# Nanobody mutants at the surface of a Chloroflexota cupin

The target is a cupin type-2 domain-containing protein from Chloroflexota, possibly a single domain of it.

Target sequence: MTTLTQLEWRTMADDHRYLIRDMALGDTTISETVLHPDQSTKGHAHPWPEVYLCNAGEGTLYLDHDGGHPLVAGARYVIPGGVHHRVSTVKGVTFTCVFEGPRR

The binder is a 120-residue nanobody, numbered sequentially along the chain rather than by an antibody scheme.

Starting sequence: QVQLVETGGGLVQAGGSLRLSCAASGNLSNLFFMGWFRQAPGKQRELVAAIFSNGITLYADSVKGRFTISRDNTKGSVYLQMNSLKPEDTAVYYCAALLPASPNTLLAYWGRGTQVTVSS

Folding the sequences together gives this model.
């Protein structure tokens, strides 16, 4: 019948910039980032798409070095494969990322 | 407790279509997402499509443009319309529901799976 799997967070980074925690669901990574005040992620691009979901706080999501999109609680974005993405914040922001495959 | 019941699998010719259904029951008020994973022999379960509680969707590149996930929010049912099927789509398809259990844990509920076989 229905089976149940318990998933636990694994800390991937915990420093002055952010706290990043991952969990695996099959081949899929679910990641939570707490980006600390006045910090920015480094930015990167990869061939697979990624979903961003803002949980709390506020920040800006930049896609292909554009002018940015608001990252506020409830905001959601699908980032296509190959699109550079980076997040910045003044007061701190917490967001979830979902993507196929392992973290790289 | 959450229960998931899949229907709609079967045998189909390449180029054909199937529609999978997943009926969900139980408390889904904290639902993070529901979706479809598939597993071919010797491989790990891989994402096919997911729909999040806020309606946003995510597709594996291998199915994008051919498969469509949708959800009936009033019933908690999730559907996967599979068009232009290929032999490579042959797998057991699992419905999954992901819900928080505690600050540090999520619970993944899995259906029993439904076989999809695409013949050439």
């Amino acid at each position: 019948m229905t089976t149940l799997t318990q998933l636990e967070w694994r800390t991937m980074a915990d420093d002055h910039r952010y706290l990043i925690r991952d969990m695996a669901l099959g081949d899929t990574t679910i990641s939570e980032t707490v980006l600390h005040p006045d910090q920015s992620t480094k930015g990167h691009a990869h061939p697979w798409p990624e979903v961003y979901l803002c949980n709390a706080g506020e920040g800006t999501l930049y896609l292909d070095h554009d002018g940015g999109h608001p990252l506020v609680a409830g905001a959601r974005y699908v980032i296509p494969g190959g699109v550079h993405h980076r997040v910045s914040t003044v007061k701190g922001v917490t967001f979830t990322c979902v993507f196929e495959g392992p973290r790289r | 407790q959450v229960q998931l019941v899949e229907t709609g699998g079967g045998l189909v010719q390449a180029g054909g279509s199937l529609r999978l259904s997943c009926a969900a029951s139980g408390n889904l008020s904290n639902l993070f997402f529901m979706g479809w994973f598939r597993q071919a022999p010797g491989k790990q379960r891989e994402l096919v499509a997911a729909i999040f509680s806020n309606g946003i969707t995510l597709y594996a590149d291998s199915v994008k443009g051919r498969f469509t996930i949708s959800r009936d929010n009033t019933k908690g049912s999730v559907y996967l319309q599979m068009n232009s099927l290929k032999p490579e789509d042959t797998a057991v398809y699992y419905c999954a529901a992901l819900l928080p259990a505690s600050p540090n844990t999520l619970l993944a509920y899995w259906g029993r799976g439904t076989q999809v076989t695409v013949s050439s």

The site spans the target's N-terminal strand, which pairs with the binder's CDR3, and a hydrophobic surface including Leu25, Val51, Leu53 and Val98, covered by CDR1, CDR2 and framework residues. All structures and binding effects here come from computation, and none is an experimental result. Each mutant is compared with its parent, the best design up to that point.

## CDR3 along the N-terminal strand

The first mutant has glutamate in place of Leu106, which shares a backbone hydrogen bond with the target's Leu7 and rests against its Met23. Predicted affinity is essentially unchanged. Glutamate keeps both contacts and reaches the target's Trp9, suggesting that the backbone matters more here than the side chain.

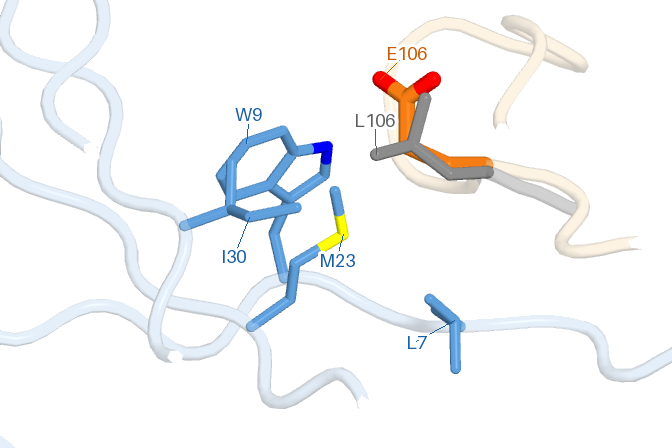
Glutamate in place of Leu106 near Leu7, Trp9, Met23 and Ile30, with the old side chain gray, the new one orange and target residues blue. The close-ups each come from a single predicted structure, whose polar contacts are dashed; the text counts only contacts that most of the models share.

Leucine in place of Pro103 alters a residue that only grazes the target's Trp9. Predicted binding holds steady. Leucine merely brushes the target's Trp9 and Arg21, probably too lightly to matter.

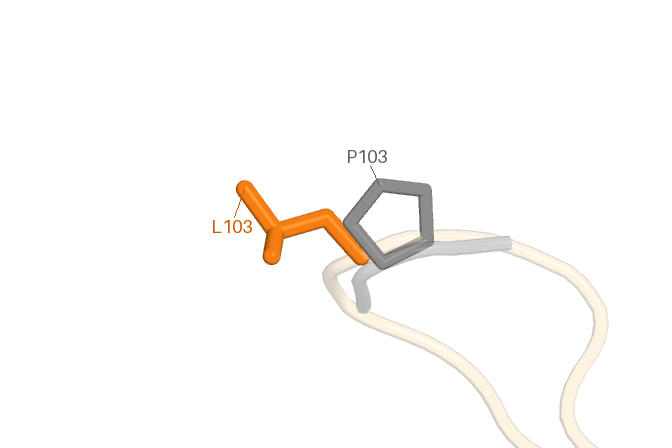
Leucine in place of Pro103, with no target residue near enough to draw.

Thr105 lies against the target's Gln6, and arginine takes its place. The mutant performs like the parent in silico. Arginine hydrogen-bonds to that glutamine, a bond that may be worth little if water competes for it.

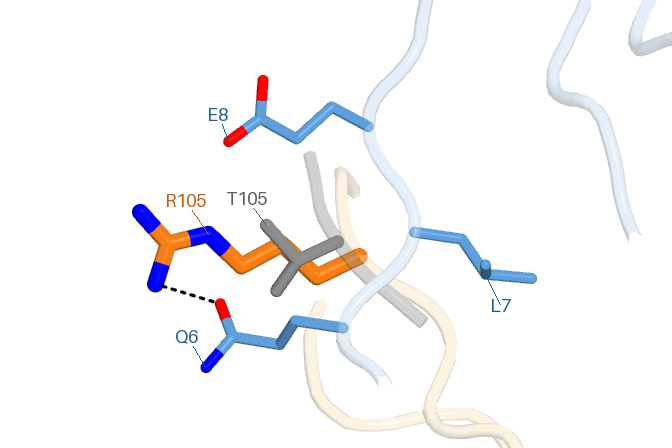
Arginine in place of Thr105, beside the target's Gln6, Leu7 and Glu8.

Leucine in place of Asn104 is combined with isoleucine in place of Thr105. The asparagine hydrogen-bonds to the target's Arg21, and the threonine touches its Gln6. The pair is expected to hurt. Isoleucine retains its contact, while leucine loses the hydrogen bond and only skims the target. This polar edge may offer little to larger hydrophobic groups, though neither mutation is isolated.

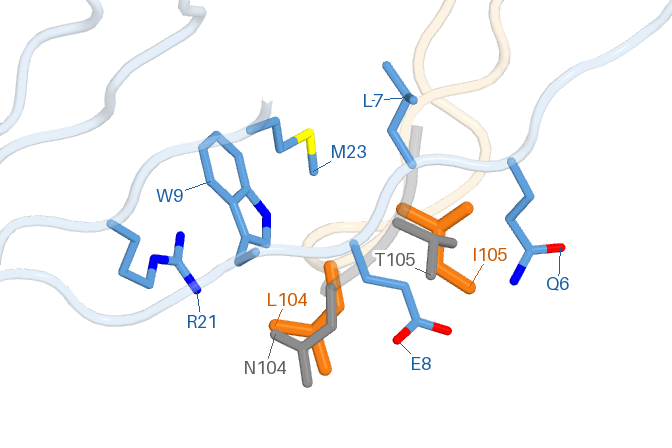
Leucine in place of Asn104 and isoleucine in place of Thr105, with the target's Gln6 to Trp9, Arg21 and Met23.

## CDR2 near Arg76, and the CDR3 loop

The next mutant carries threonine in place of Asn54, which touches the target's Arg76, and phenylalanine in place of the peripheral Pro103. Predicted affinity stays level. Threonine preserves the arginine contact, and the new ring finds no lasting partner.

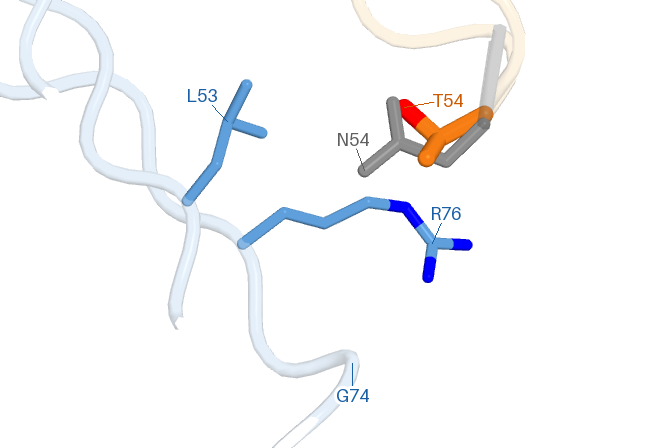
Threonine in place of Asn54, with the target's Leu53, Gly74 and Arg76.

Glutamine in place of Asn54 lengthens the side chain beside the target's Arg76 by one methylene. Predicted binding is much stronger, and this mutant becomes the parent. Glutamine touches the same arginine, so the contacts do not explain the gain. Its longer reach may allow a better fit than asparagine or threonine achieves.

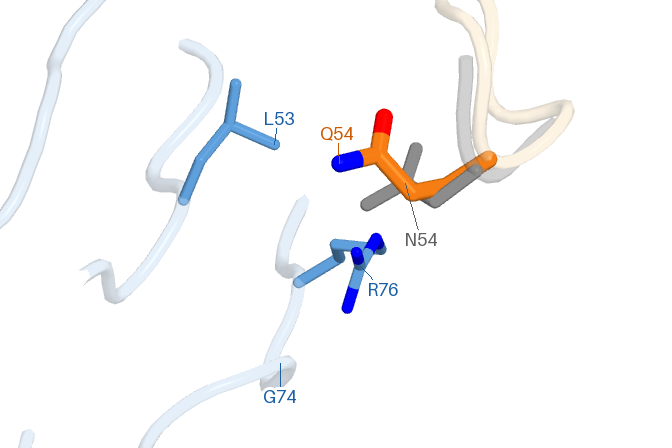
Glutamine in place of Asn54, with the target's Leu53, Gly74 and Arg76.

Ala108 pairs through its backbone with the target's Thr5, and valine is put in its place. There is no clear predicted gain or loss. Valine keeps the pairing and meets the target's Leu7 and Leu25, but the binder's Phe33 and Phe37 lose contacts, perhaps offsetting the benefit.

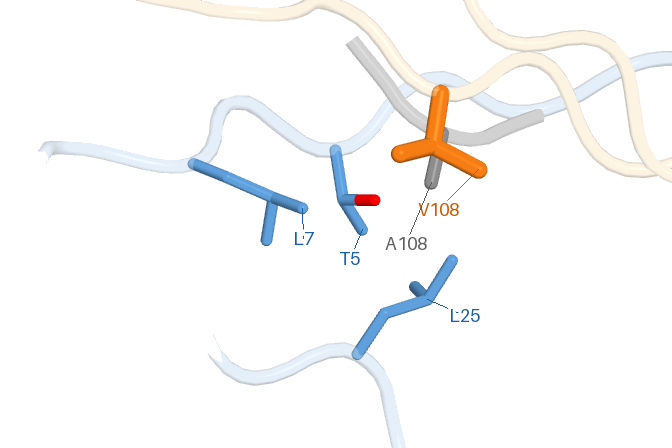
Valine in place of Ala108, with the target's Thr5, Leu7 and Leu25.

Phenylalanine in place of Leu107 accompanies threonine in place of Tyr109. Both original residues flank the target's Leu4, with the leucine also touching its Gln6 and the tyrosine its Thr2. Predicted affinity decreases sharply. The complex cannot be modelled reliably, leaving the cause open, though reshaping both neighbors of that target leucine could disturb the strand pairing.

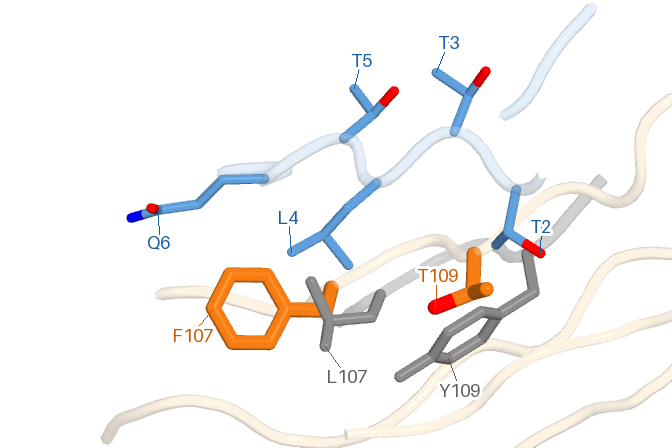
Phenylalanine in place of Leu107 and threonine in place of Tyr109, along the target's Thr2 to Gln6.

Alanine in place of Pro103 removes the ring that grazes the target's Trp9. The mutation is neutral in silico. Alanine's contact is equally faint, consistent with a side chain that contributes little.

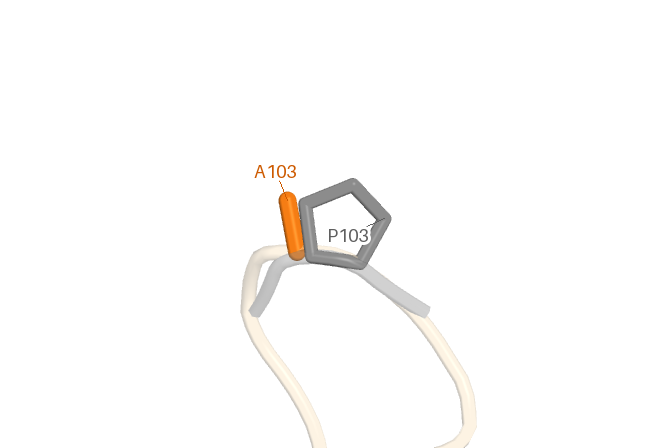
Alanine in place of Pro103, with no target residue within drawing range.

Histidine in place of Tyr109 sets a smaller ring against the target's Thr2 and Leu4. This brings a predicted gain and is carried forward. Both contacts persist, and the binder's Ala108 now reaches the target's Leu25, so the compact ring may let the strand settle closer.

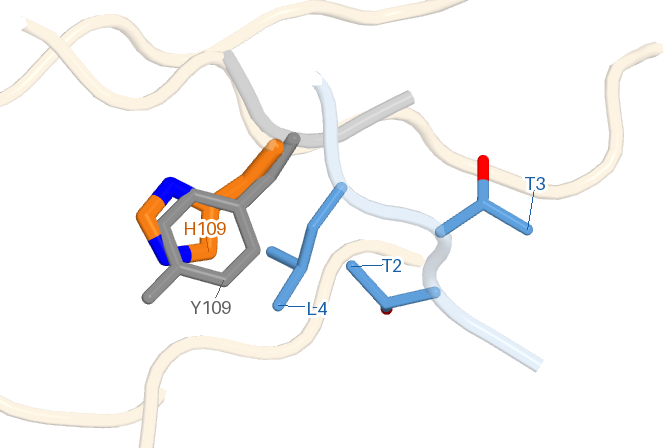
Histidine in place of Tyr109, with the target's Thr2, Thr3 and Leu4.

## The CDR2 strand and CDR3

Arginine in place of Tyr59, which lightly touches the target's Pro49, is paired with phenylalanine in place of Leu107, next to the target's Leu4 and Gln6. The mutant underperforms in silico. Both positions keep their contacts, but the binder's His109 loses the target's Thr2. Both mutants containing Phe107 show predicted losses, which casts suspicion on its bulk without isolating it.

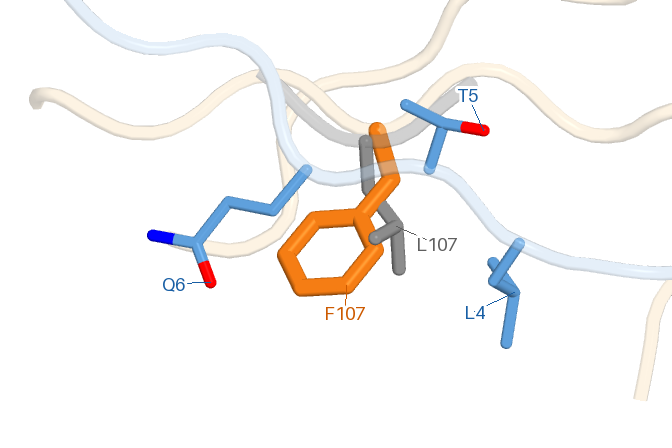
Phenylalanine in place of Leu107, with the target's Leu4, Thr5 and Gln6.

Another mutant has asparagine in place of Leu58 and aspartate in place of Thr105. The leucine nestles among the target's Pro49, Val51 and Val98, while the threonine meets its Gln6. Predicted binding is far weaker. No dependable binding geometry emerges. Burying an amide among hydrophobic residues is a plausible cost, but the aspartate may also contribute.

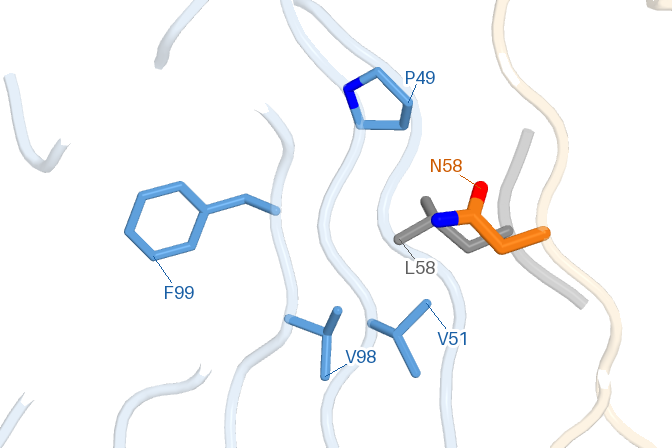
Asparagine in place of Leu58, with the target's Pro49, Val51, Val98 and Phe99.

Alanine is then placed at both Pro103 and Asn104. In this parent, the proline has no persistent partner and the asparagine leans on the target's Trp9. Predicted affinity increases, and both alanines are retained. The backbone of Ala104 hydrogen-bonds to the target's Trp9, and the binder's Thr105 bonds to the target's Leu7 backbone, although Gln54 leaves the target's Arg76. Small side chains may let the loop approach more closely. Ala103 alone made no difference in an earlier parent, pointing to Ala104 or the combination.

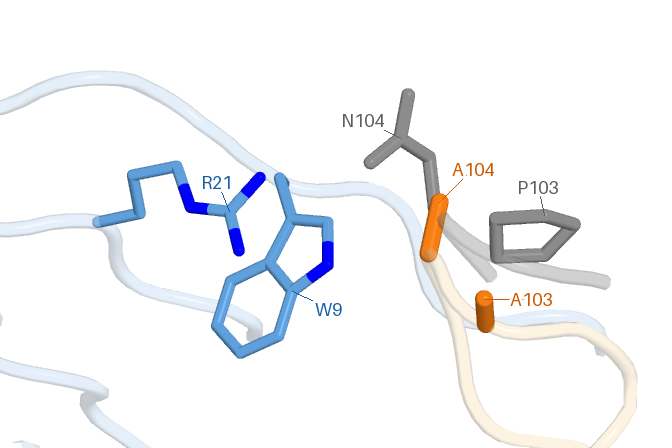
Alanines in place of Pro103 and Asn104, with the target's Trp9 and Arg21.

Tryptophan in place of Leu98, which contacts the target's Leu7 and Leu25, comes with leucine in place of His109, beside the target's Leu4. A large predicted loss follows. The binder's placement becomes uncertain. The indole may be too big for its space, or position 109 may need a ring; this mutant cannot distinguish the two.

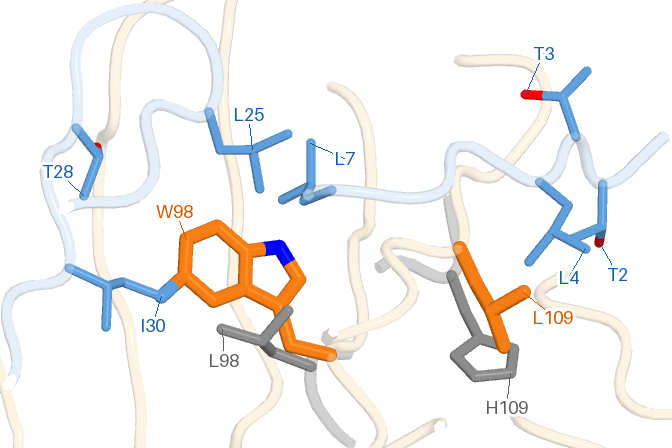
Tryptophan in place of Leu98 and leucine in place of His109, with the target's Thr2 to Leu4, Leu7, Leu25, Thr28 and Ile30.

## CDR2 over Val51 and Val98

Phenylalanine in place of Leu58 enlarges the residue lodged among the target's Pro49, Val51 and Val98. This is expected to hurt considerably. The ring keeps the valines but loses the proline, and the binder's Phe32, Phe37 and Ser53 also give up contacts as others form nearby. The extra bulk appears to shift the binder, suggesting that shape matters alongside hydrophobicity.

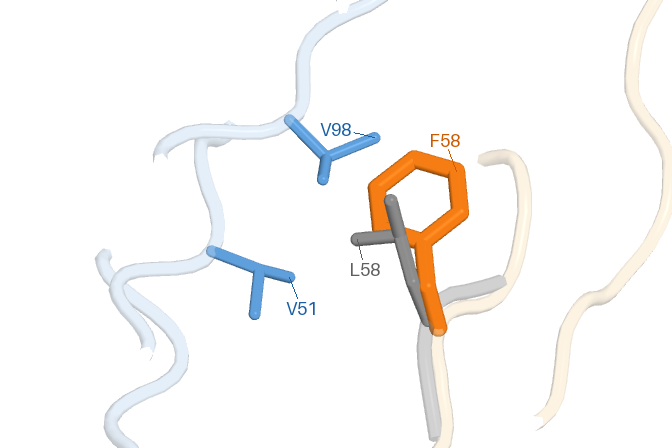
Phenylalanine in place of Leu58 near the target's Val51 and Val98, with the old binder overlaid on the new pose.

Tryptophan in place of Phe52 is combined with isoleucine in place of Thr57. The phenylalanine covers the target's Val51, Leu53 and Val98, whereas the threonine scarcely reaches its Val78. The mutant falls far short of the parent in silico. These contacts survive, but the binder's Leu98, Thr105 and Ala108 lose contacts in CDR3. The larger ring may tilt the binder, though isoleucine cannot be excluded.

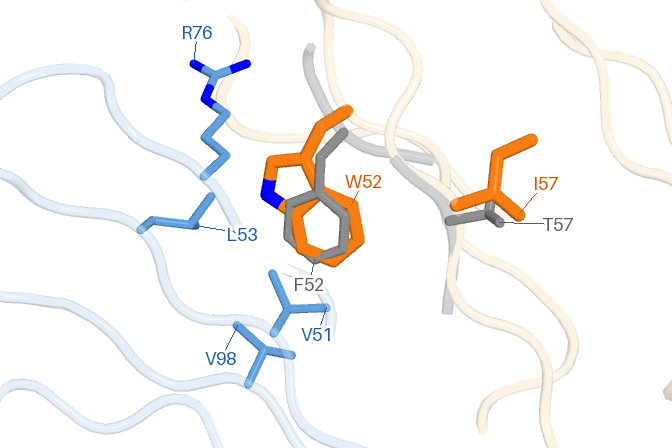
Tryptophan in place of Phe52 and isoleucine in place of Thr57, with the target's Val51, Leu53, Arg76 and Val98.

Arginine in place of Phe52 presents a charge to the same three target residues. Predicted affinity decreases steeply. No trustworthy complex is obtained, probably because this hydrophobic patch, close to the target's own Arg76, cannot compensate for burying a positive charge.

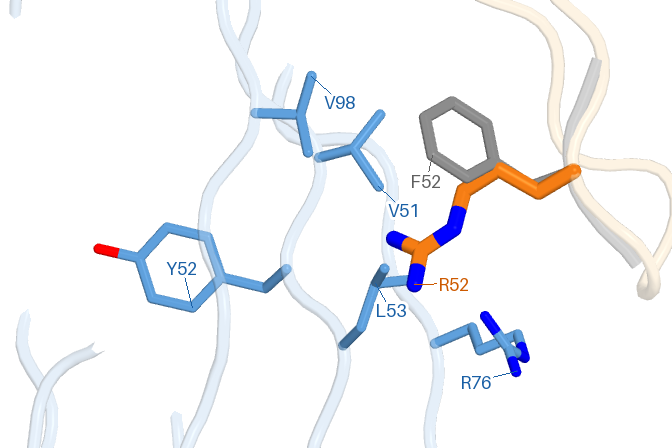
Arginine in place of Phe52, overlaid on the earlier design's pose, with the target's Val51, Tyr52, Leu53, Arg76 and Val98.

## Contacts near Leu4 and Leu25

Asparagine in place of Leu107 makes the neighbor of the target's Leu4 and Gln6 polar. Predicted binding is weaker. Asparagine retains only the leucine contact, and hydrogen bonds from the binder's Gln3 and Ala104 disappear. An aliphatic side chain here may help hold the paired strands together.

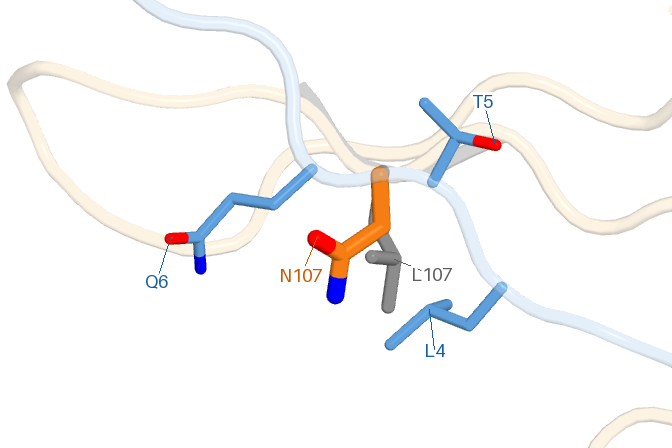
Asparagine in place of Leu107, with the target's Leu4, Thr5 and Gln6.

Tyrosine in place of Phe33 adds a hydroxyl to a CDR1 ring that lightly touches the target's Leu25 and Ile30. The predicted loss is large. Tyrosine presses against that leucine, while the binder's Ala108 loses it and Thr105 loses its hydrogen bond. The hydroxyl may crowd a nonpolar space and displace CDR3.

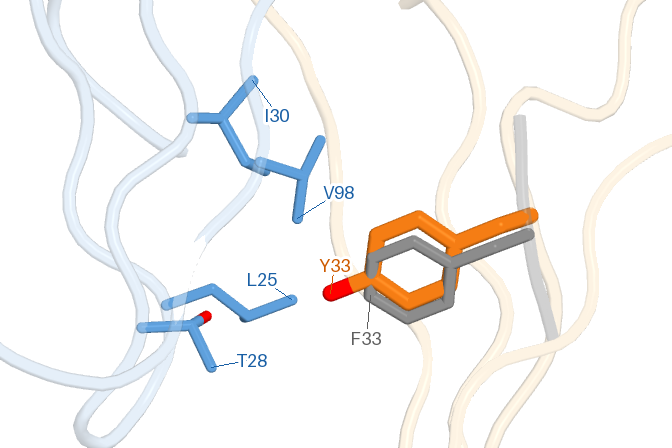
Tyrosine in place of Phe33, with the target's Leu25, Thr28, Ile30 and Val98.

## The final design and the target's preferences

The best design carries glutamine in place of Asn54, alanines in place of Pro103 and Asn104, and histidine in place of Tyr109. Its predicted binding is far stronger than that of the starting design, and its interface is modelled with confidence.

Final sequence: QVQLVETGGGLVQAGGSLRLSCAASGNLSNLFFMGWFRQAPGKQRELVAAIFSQGITLYADSVKGRFTISRDNTKGSVYLQMNSLKPEDTAVYYCAALLPASAATLLAHWGRGTQVTVSS

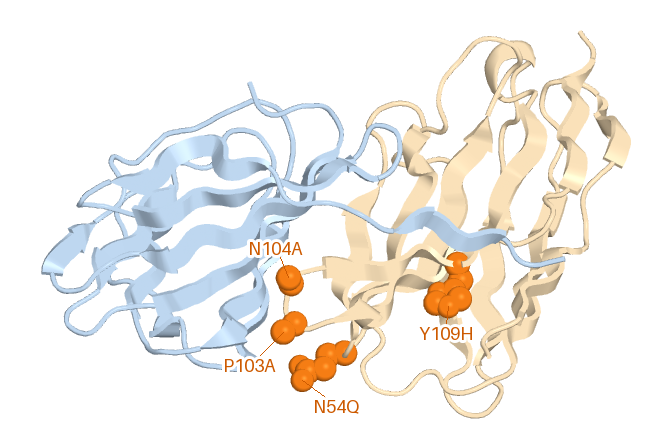
The final complex, with the target pale blue, the binder pale orange and the changed side chains as orange spheres.

The predictions favor a binder whose Leu106, Ala108 and Trp110 pair through their backbones with the target's Leu7, Thr5 and Thr3, and whose Arg45 and Leu47 hydrogen-bond to the target's Asp27. Along CDR3, they favor leucine at 107, a compact histidine ring at 109 and alanines together at 103 and 104. Positions 103, 105, 106 and 108 each tolerate some substitution.

Over the hydrophobic surface, the predictions favor closely fitting nonpolar residues: the binder's Phe32, Phe33, Phe52, Leu58 and probably Leu98. Glutamine is preferred at 54, near the target's Arg76, for reasons the contacts leave unclear. The changes to avoid are added bulk or polarity at 33, 52, 58 and 107, since every mutant carrying such a change, alone or paired, has weaker predicted binding.